# Minibinder substitutions against a GDP-mannose pyrophosphatase

The binder covers a patch made of a loop, the helix after it, and neighboring strands and loops on GDP-mannose pyrophosphatase from a Gammaproteobacteria bacterium. All structures here are computed, and the effect of each sequence change is inferred from a predicted complex rather than measured.

Target sequence: MEPVTLPDGRTLELEVVRHPGGAAVVALNTHNEICLLRQYRHAGGGWLWELPAGKLEPGEPALTTAQRELEEEAGLHAAHWQALAQVLTTPGFCDEVIHLFLARQLHSVPARHQEHECIEVHWFPFNTALAMAQRGEILDAKTLLGLFYTASRGTGPTP

Starting binder, 63 residues: GLRELLRLLREFRKTGDEKYRELFKREFRRFRKNSKNLEEKKRGYRYYQEFLDAFSALLEKKV

Co-folded model of the target and the binder:
């Protein structure tokens, strides 16, 4: 519970969950395929498709988190980065911000960590992943937002 | 620590040798676990970003 002063000057007590924030990566290769991880999430009801992602550490810029997590979880280094969005996940009770990035010019690197050795790395044609999202096969919010923000950048006229 | 991260970064910049990339990554993981000072953490992450930039530049030259 913490005291809050509203814009109209009233004060009240609210429960707020504090969160360090996170970064998530839409990684696209030269074949226009996206990297998705297969992760088991008990709270999510089972196996989920997720972008490479992780929590910001104290003093860590969000882009640095994105670069680090892409290597640790997917074994990838990217030479080109763009910010896609910052999103509040559940502002009714949690201050979590997810920073979404697009990564290109990918290179495979050795990235075997014991906490990551059981993560399955998969590649889907981007439009296949988008169709999976539209069919309800992707449930993770940051992954859906990453897909849709990326799709809106790539929907311009084709000659 | 920070001194070792900086030393390994400099060696990687000078040589482009993969062993310094692996040593830097190992030292950085240790740094993340052990550092408690926010200013020290910020400097470590700056060295990490410089390392990533150097690695990207190396990879682009090979193309």
């Amino acid at each position: 519970m913490e005291p809050v002063t509203l814009p109209d000057g009233r004060t009240l007590e609210l429960e707020v969950v504090r969160h360090p924030g996170g970064a998530a990566v839409v990684a696209l290769n030269t074949h226009n395929e996206i990297c998705l991880l297969r992760q088991y999430r008990h709270a999510g009801g089972g196996w989920l498709w997720e972008l490479p992602a992780g929590k910001l550490e104290p003093g860590e810029p969000a882009l640095t988190t994105a670069q680090r997590e892409l290597e640790e979880e997917a074994g990838l280094h990217a030479a080109h980065w763009q910010a896609l969005a910052q999103v509040l996940t559940t502002p009714g009770f949690c201050d979590e911000v997810i920073h979404l990035f697009l990564a290109r010019q990918l290179h495979s690197v050795p990235a075997r960590h014991q906490e990551h050795e059981c993560i399955e790395v998969h590649w889907f044609p981007f439009n296949t992943a988008l169709a999976m999202a539209q069919r309800g096969e992707i449930l993770d919010a940051k992954t859906l937002l990453g897909l849709f923000y990326t799709a809106s950048r790539g929907t311009g006229p084709t000659p | 620590g920070l001194r070792e991260l900086l030393r390994l970064l400099r060696e990687f910049r000078k040589t482009g040798d993969e062993k310094y990339r692996e040593l830097f990554k190992r030292e950085f993981r240790r740094f993340r676990k052990n550092s408690k000072n926010l200013e020290e953490k910020k400097r470590g992450y700056r060295y990490y970003q410089e390392f990533l930039d150097a690695f990207s530049a190396l990879l682009e030259k090979k193309v």

The binder's helix 3 runs from the target's Glu57–Pro61 loop, across Thr64, Gln67 and Arg68, to His77 and His107. Helix 2 lies alongside, with binder Arg21 and Lys25 pairing with target Glu71, and binder Arg32 with target Glu57 and Glu72. Each mutant is made from the baseline, meaning the best design so far, and compared with it.

## The middle of helix 3 and the His113 edge

Computed against the starting baseline, R29E/L52V is strongly negative for binding. Binder Arg29 normally hydrogen-bonds to target His113, and binder Leu52 packs against target Gln67 and His77. The mutant has no reliable docked arrangement. Reversing a charge and shortening a packing side chain could each hurt, and this pair cannot separate them.

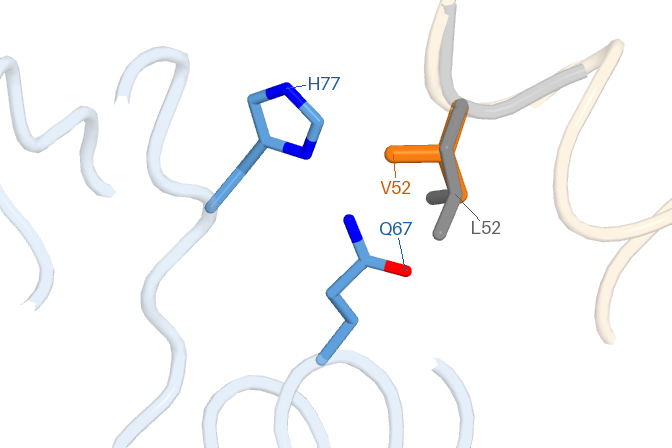
L52V laid onto the baseline pose near target Gln67 and His77, with the old side chain gray, the new one orange and target residues blue. Dashes in these pictures mark polar contacts in a single prediction; only those that persist from model to model count as bonds in the text.

Probably, Q49L leaves the binder holding the target far less tightly. Binder Gln49 only grazes target Thr64 and Gln67, yet with leucine the complex cannot be placed with confidence. A polar amide may suit these polar neighbors better, but such faint contacts hardly explain so large a loss.

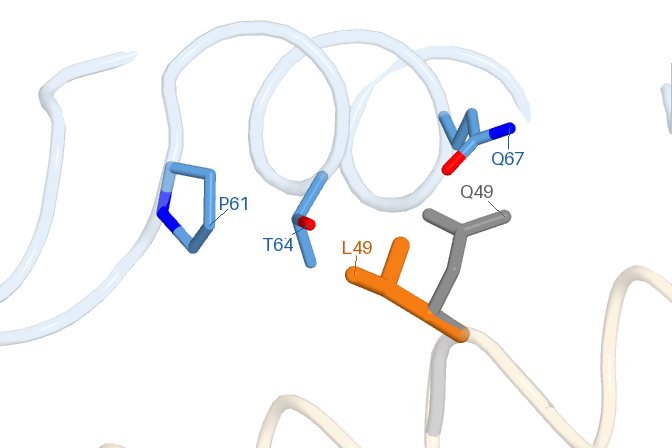
Q49L laid onto the baseline pose near target Pro61, Thr64 and Gln67.

Next is R29L, and the result is predicted to be a much looser binder than the baseline. Leucine cannot form the hydrogen bond to target His113, and no dependable pose emerges. Here the loss belongs to binder position 29 alone, suggesting that arginine's reach or charge matters.

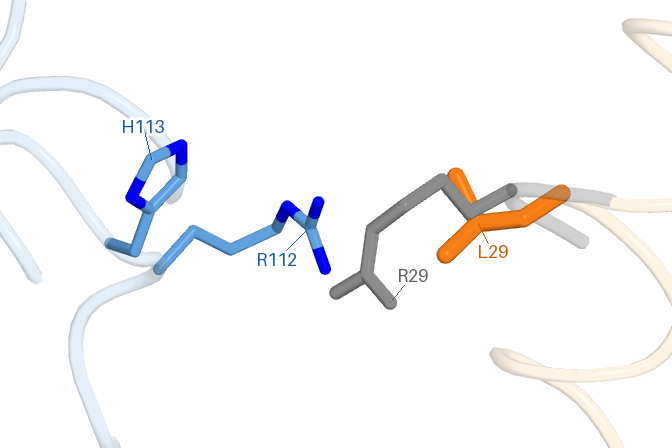
R29L with target Arg112 and His113.

## The Glu57 loop and the flanks of the site

In the computational screen, K41R is predicted to strengthen binding. Binder Lys41 simply packs against target Pro58. Arginine keeps that contact and adds a salt bridge to target Glu57 and a hydrogen bond to the Pro58 backbone. Its broad guanidinium group can serve several acceptors at once, which plausibly suits this acidic loop. K41R joins the baseline.

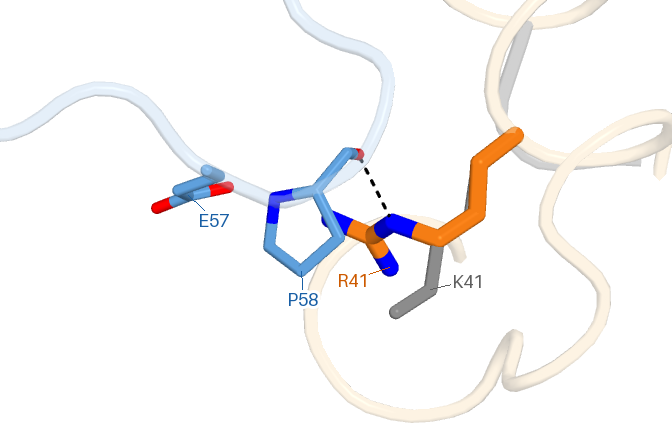
K41R with target Glu57 and Pro58.

With L58F, the modelled binder grips the target much worse. Binder Leu58 has no consistent target contact, and the mutant has no trustworthy pose. The contacts offer no explanation, though a bulkier ring might disturb the packing of the binder's own helices.

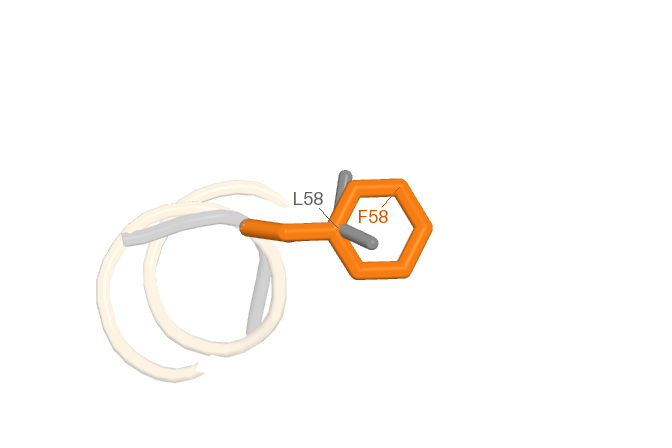
L58F laid onto the baseline pose, with no target residue close enough to draw.

The binder bearing R21Y is expected to engage the target about as tightly as the baseline does. Binder Arg21 gives up its salt bridge to target Glu71, while the tyrosine packs against target Val109 and binder Glu22 settles against target Pro110. This looks like an even trade of charge pairing for packing, and the baseline keeps Arg21.

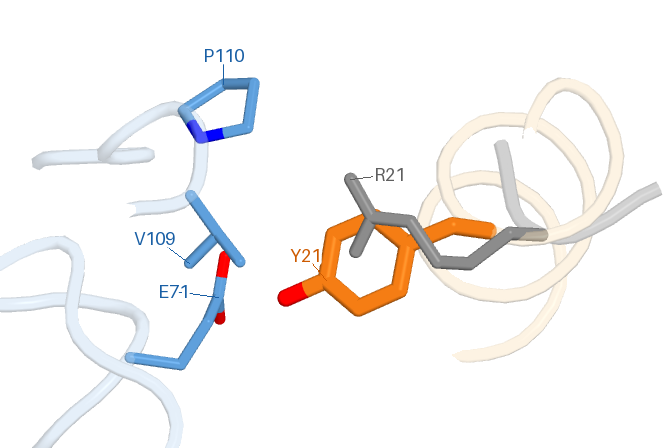
R21Y with target Glu71, Val109 and Pro110.

R41E/F55P computes as strongly negative for binding, with no credible pose. Glutamate replaces the binder arginine that paired with target Glu57, putting like charges together. Proline removes the binder ring that rested on target His77 and Val109, and tends to break helices. Either could be enough.

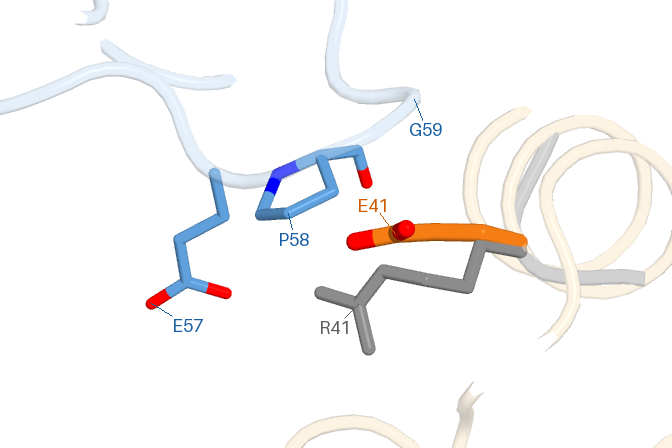
R41E laid onto the baseline pose near target Glu57, Pro58 and Gly59.

L38E/R41K probably leaves the binder attached less tightly. Binder Lys41 keeps the hydrogen bond to the target's Pro58 backbone but loses the Glu57 salt bridge and the proline packing. Binder Leu38 brushed target Pro58 and Gly59, whereas glutamate brushes only Gly59. Binder Tyr45 and Tyr48 also lose their contacts with target Glu57 and Arg68, respectively, and new polar contacts to target Gln67, His107 and Arg112 apparently do not compensate. This fits the earlier preference for Arg41, although an added acid near the acidic loop may contribute.

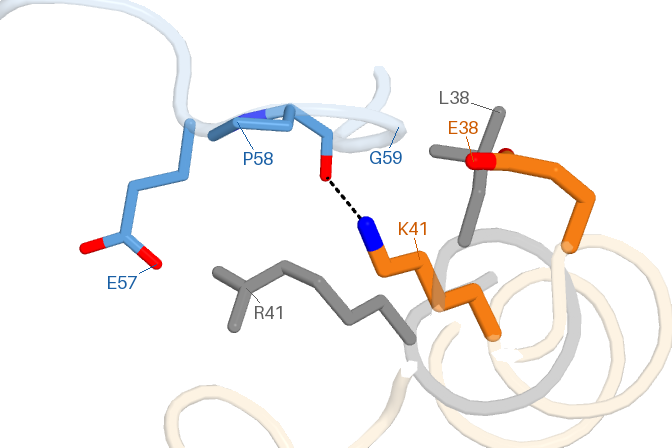
L38E/R41K with target Glu57, Pro58 and Gly59.

E60S gives a binder predicted to be about as tight as the baseline. Binder Glu60 only skims target Ala79 and Gln105, and serine makes no lasting contact, so there seems to be little to lose. The substitution is not kept.

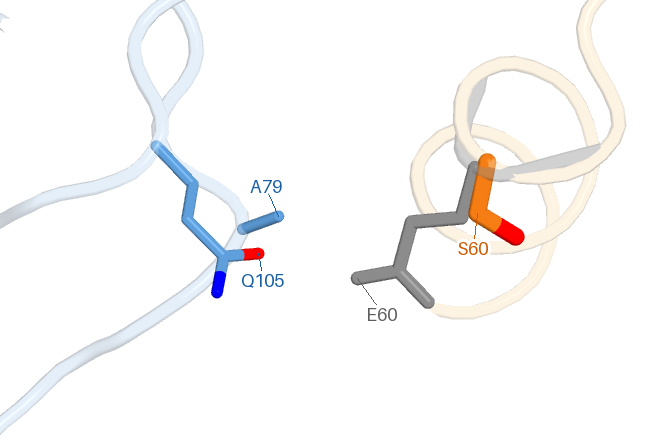
E60S with target Ala79 and Gln105.

## Helix 2 and the outer positions

In the screen, R21Y/F28Y is predicted to strengthen binding. Binder Tyr21 trades the target Glu71 salt bridge for packing on target Val109 and Pro110, while binder Lys25 now packs against Glu71. Binder Phe28 had no stable target contact, but tyrosine lightly reaches target Glu60, Thr64 and Arg68. The hydrogen bond to the target's Pro58 backbone passes from binder Arg41 to Tyr45, which releases target Glu57, and binder Leu59 leaves target His77.

Since R21Y alone was neutral, F28Y appears to make the difference, at least alongside Tyr21. Its hydroxyl may suit those polar neighbors, though the light contacts leave the mechanism uncertain. Both substitutions enter the baseline.

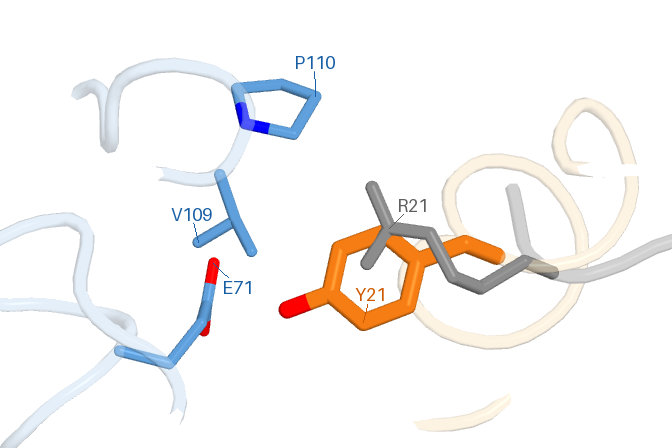
R21Y with target Glu71, Val109 and Pro110.

With R3K/E60K, the binder is computed to grip the target about the same. Binder position 3, on helix 1, stays clear of the target, and binder position 60 just grazes target Gln105 with either charge. Both appear to be tolerant positions, and neither substitution is kept.

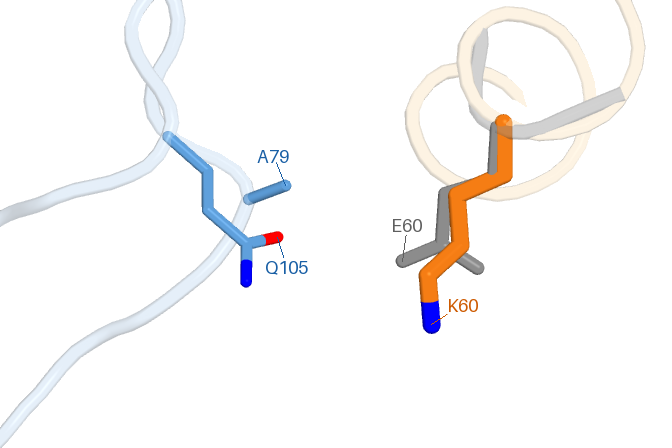
E60K with target Ala79 and Gln105.

## Helix 3 from the loop to His77

The binder bearing Y45R is predicted to engage the target far less tightly than the baseline does. Binder Tyr45 lies along the target's Pro58–Pro61 stretch and Thr64, hydrogen-bonding to the Pro58 backbone. Arginine keeps that bond and adds one to the target's Gly59 backbone, but no longer packs on Pro58 or Thr64. Binder Arg41 also loses its Glu57 salt bridge and Pro58 packing. A flat ring seems to support the loop contacts in a way that extra hydrogen bonding cannot replace.

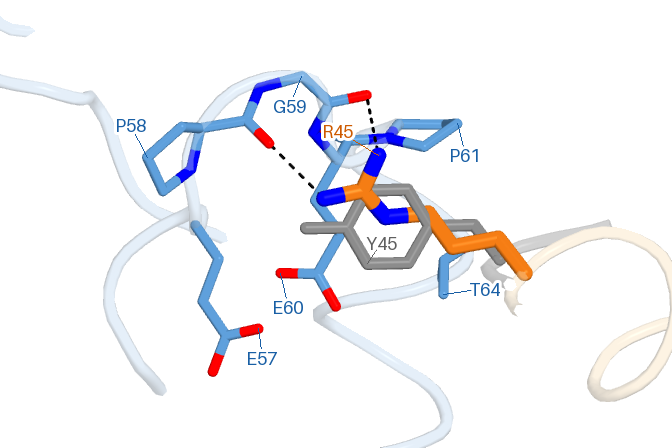
Y45R with target Glu57 through Pro61 and Thr64.

Computed against the baseline, F55S is strongly negative for binding. Binder Phe55 packs against target His77 and Val109, whereas serine scarcely reaches His77. Binder Ser56 loses its hydrogen bond to His77 and its contact with target Ala79, and binder Tyr45 slips off target Thr64. Despite new contacts at target Glu57, Pro58 and Pro110, removing the ring seems to loosen this end of the helix.

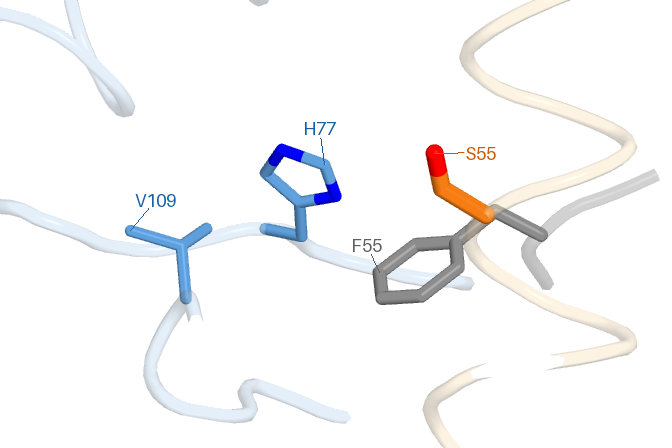
F55S with target His77 and Val109.

Y45R/S56D probably leaves the binder far weaker, and no convincing pose is found. Besides losing the Tyr45 ring, the binder gains a charge where its small Ser56 hydrogen-bonded to target His77 and touched target Ala79. Y45R is already very damaging alone, so the cost of S56D is unknown.

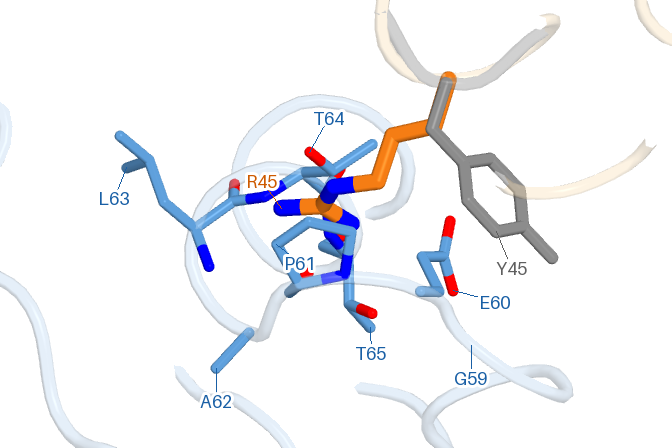
Y45R laid onto the baseline pose near target Gly59 through Thr65.

For L38I, the prediction is a binder about as tight as the baseline. Leucine and isoleucine both pack against target Pro58, so either hydrophobic shape seems adequate. Binder Tyr45 loses its contact with target Thr64 at no apparent cost. Leu38 stays.

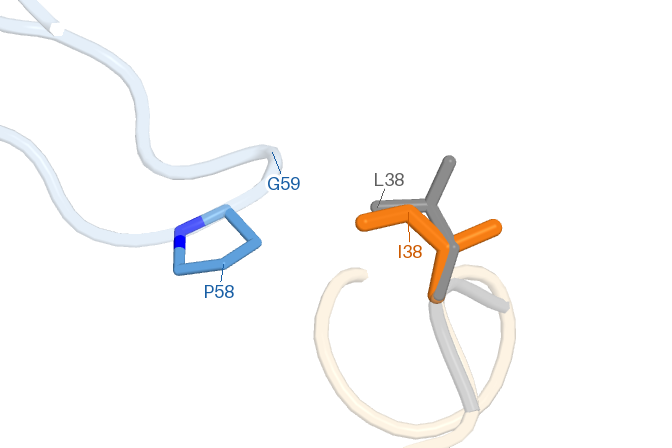
L38I with target Pro58 and Gly59.

In the screen, L52R/L59S is predicted to weaken binding greatly, leaving no well-defined pose. Binder Leu52 packed against target Gln67 and His77, and binder Leu59 against target His107. One becomes long and charged, the other small and polar. Lost hydrophobic packing is a likely cause, but the blame cannot be divided.

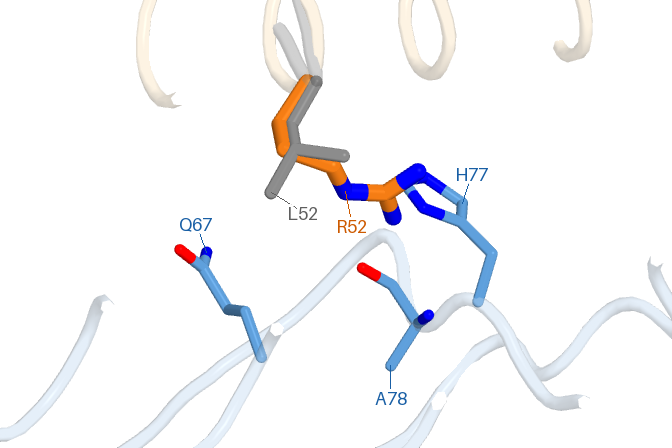
L52R laid onto the baseline pose near target Gln67, His77 and Ala78.

With A57E, the modelled grip is about the same. Neither side chain at binder position 57 makes sustained contact with the target, which probably explains the tolerance. Binder Tyr45 again loses target Thr64, suggesting that this contact is dispensable by itself. The baseline keeps Ala57.

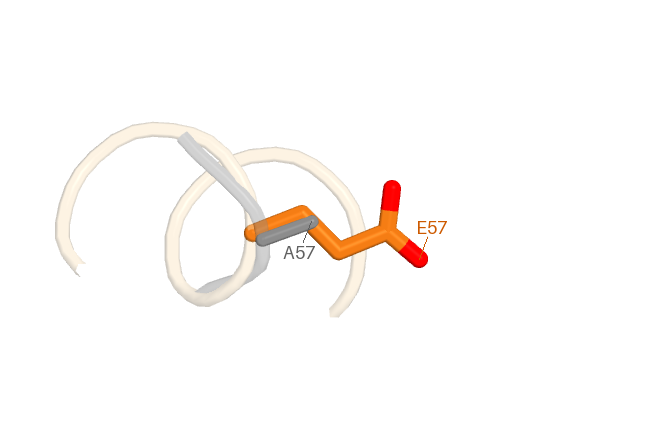
A57E, with no target residue close enough to draw.

The binder bearing Y45A/E60F is expected to engage the target much less tightly than the baseline does, and its pose is uncertain. Alanine removes the binder ring and hydroxyl that met the target's Pro58 loop, while phenylalanine replaces a glutamate that merely skimmed target Gln105. Binder position 60 tolerated serine and lysine, so Y45A is the likelier cause, although E60F is untested alone.

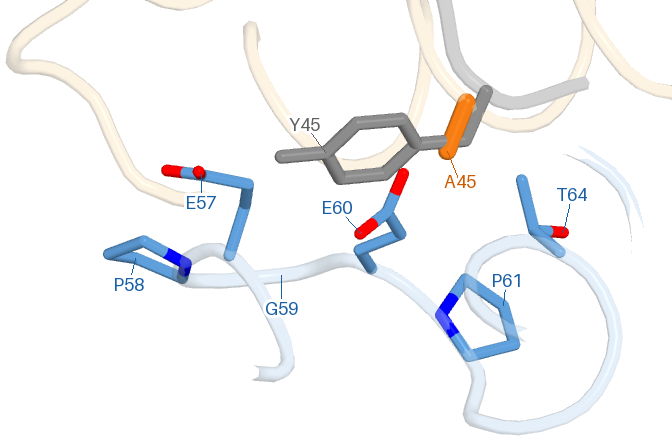
Y45A with target Glu57 through Pro61 and Thr64.

F55H computes as strongly negative for binding. Histidine makes only glancing contact with target His77 and Val109, where binder Phe55 packed. Binder Tyr21 leaves target Pro110 and Tyr45 leaves target Thr64, while binder Glu60 gains a hydrogen bond to target His107. Taken with F55S, this suggests that the spot needs size and hydrophobicity, which a smaller polar ring cannot supply.

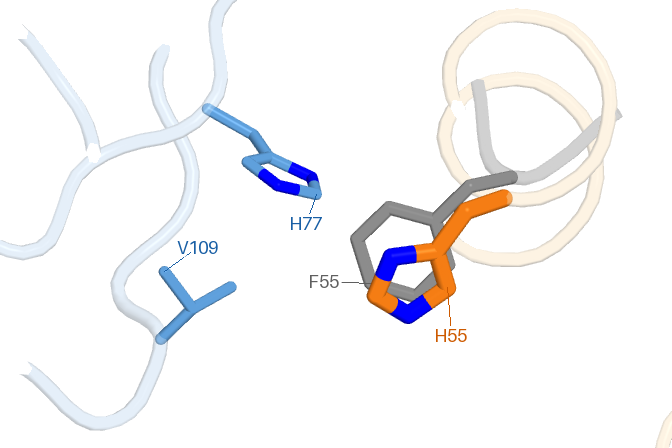
F55H with target His77 and Val109.

## The whole interface

The best design overall carries R21Y/F28Y/K41R. It is predicted to bind better than the start, and its modelled interface is confident.

Final sequence: GLRELLRLLREFRKTGDEKYYELFKREYRRFRKNSKNLEERKRGYRYYQEFLDAFSALLEKKV

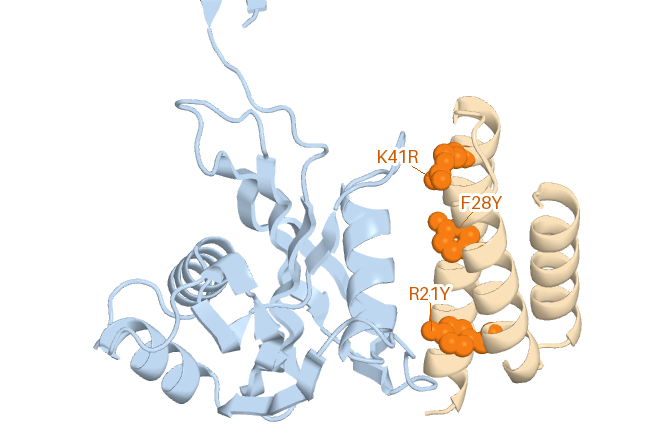
The whole final complex, with the target pale blue, the binder pale orange and the side chains that differ from the start as orange spheres.

At the target's Glu57–Pro61 loop, the predictions favor binder Arg41 for the salt bridge, Tyr45 for broad packing and a backbone hydrogen bond, and leucine or isoleucine at 38. Around target His77, they favor the large hydrophobic Phe55. Binder Leu52, Ser56 and Leu59 are worth keeping there too, though each was changed only in combination.

On helix 2, the models favor Tyr28 together with Tyr21, the latter against target Val109 and Pro110. Binder Lys25 and Arg32 pair with the target's glutamates and Tyr48 packs on target Thr64 and Arg68, but none of these was varied.

The predictions argue against shrinking or making polar the side chain at binder position 55, replacing Tyr45, or placing acids beside the target's acidic loop. They also favor keeping binder Arg29, Gln49 and Leu58, even though these make no firm contact in the final interface. Binder positions 3, 57 and 60 look the most forgiving.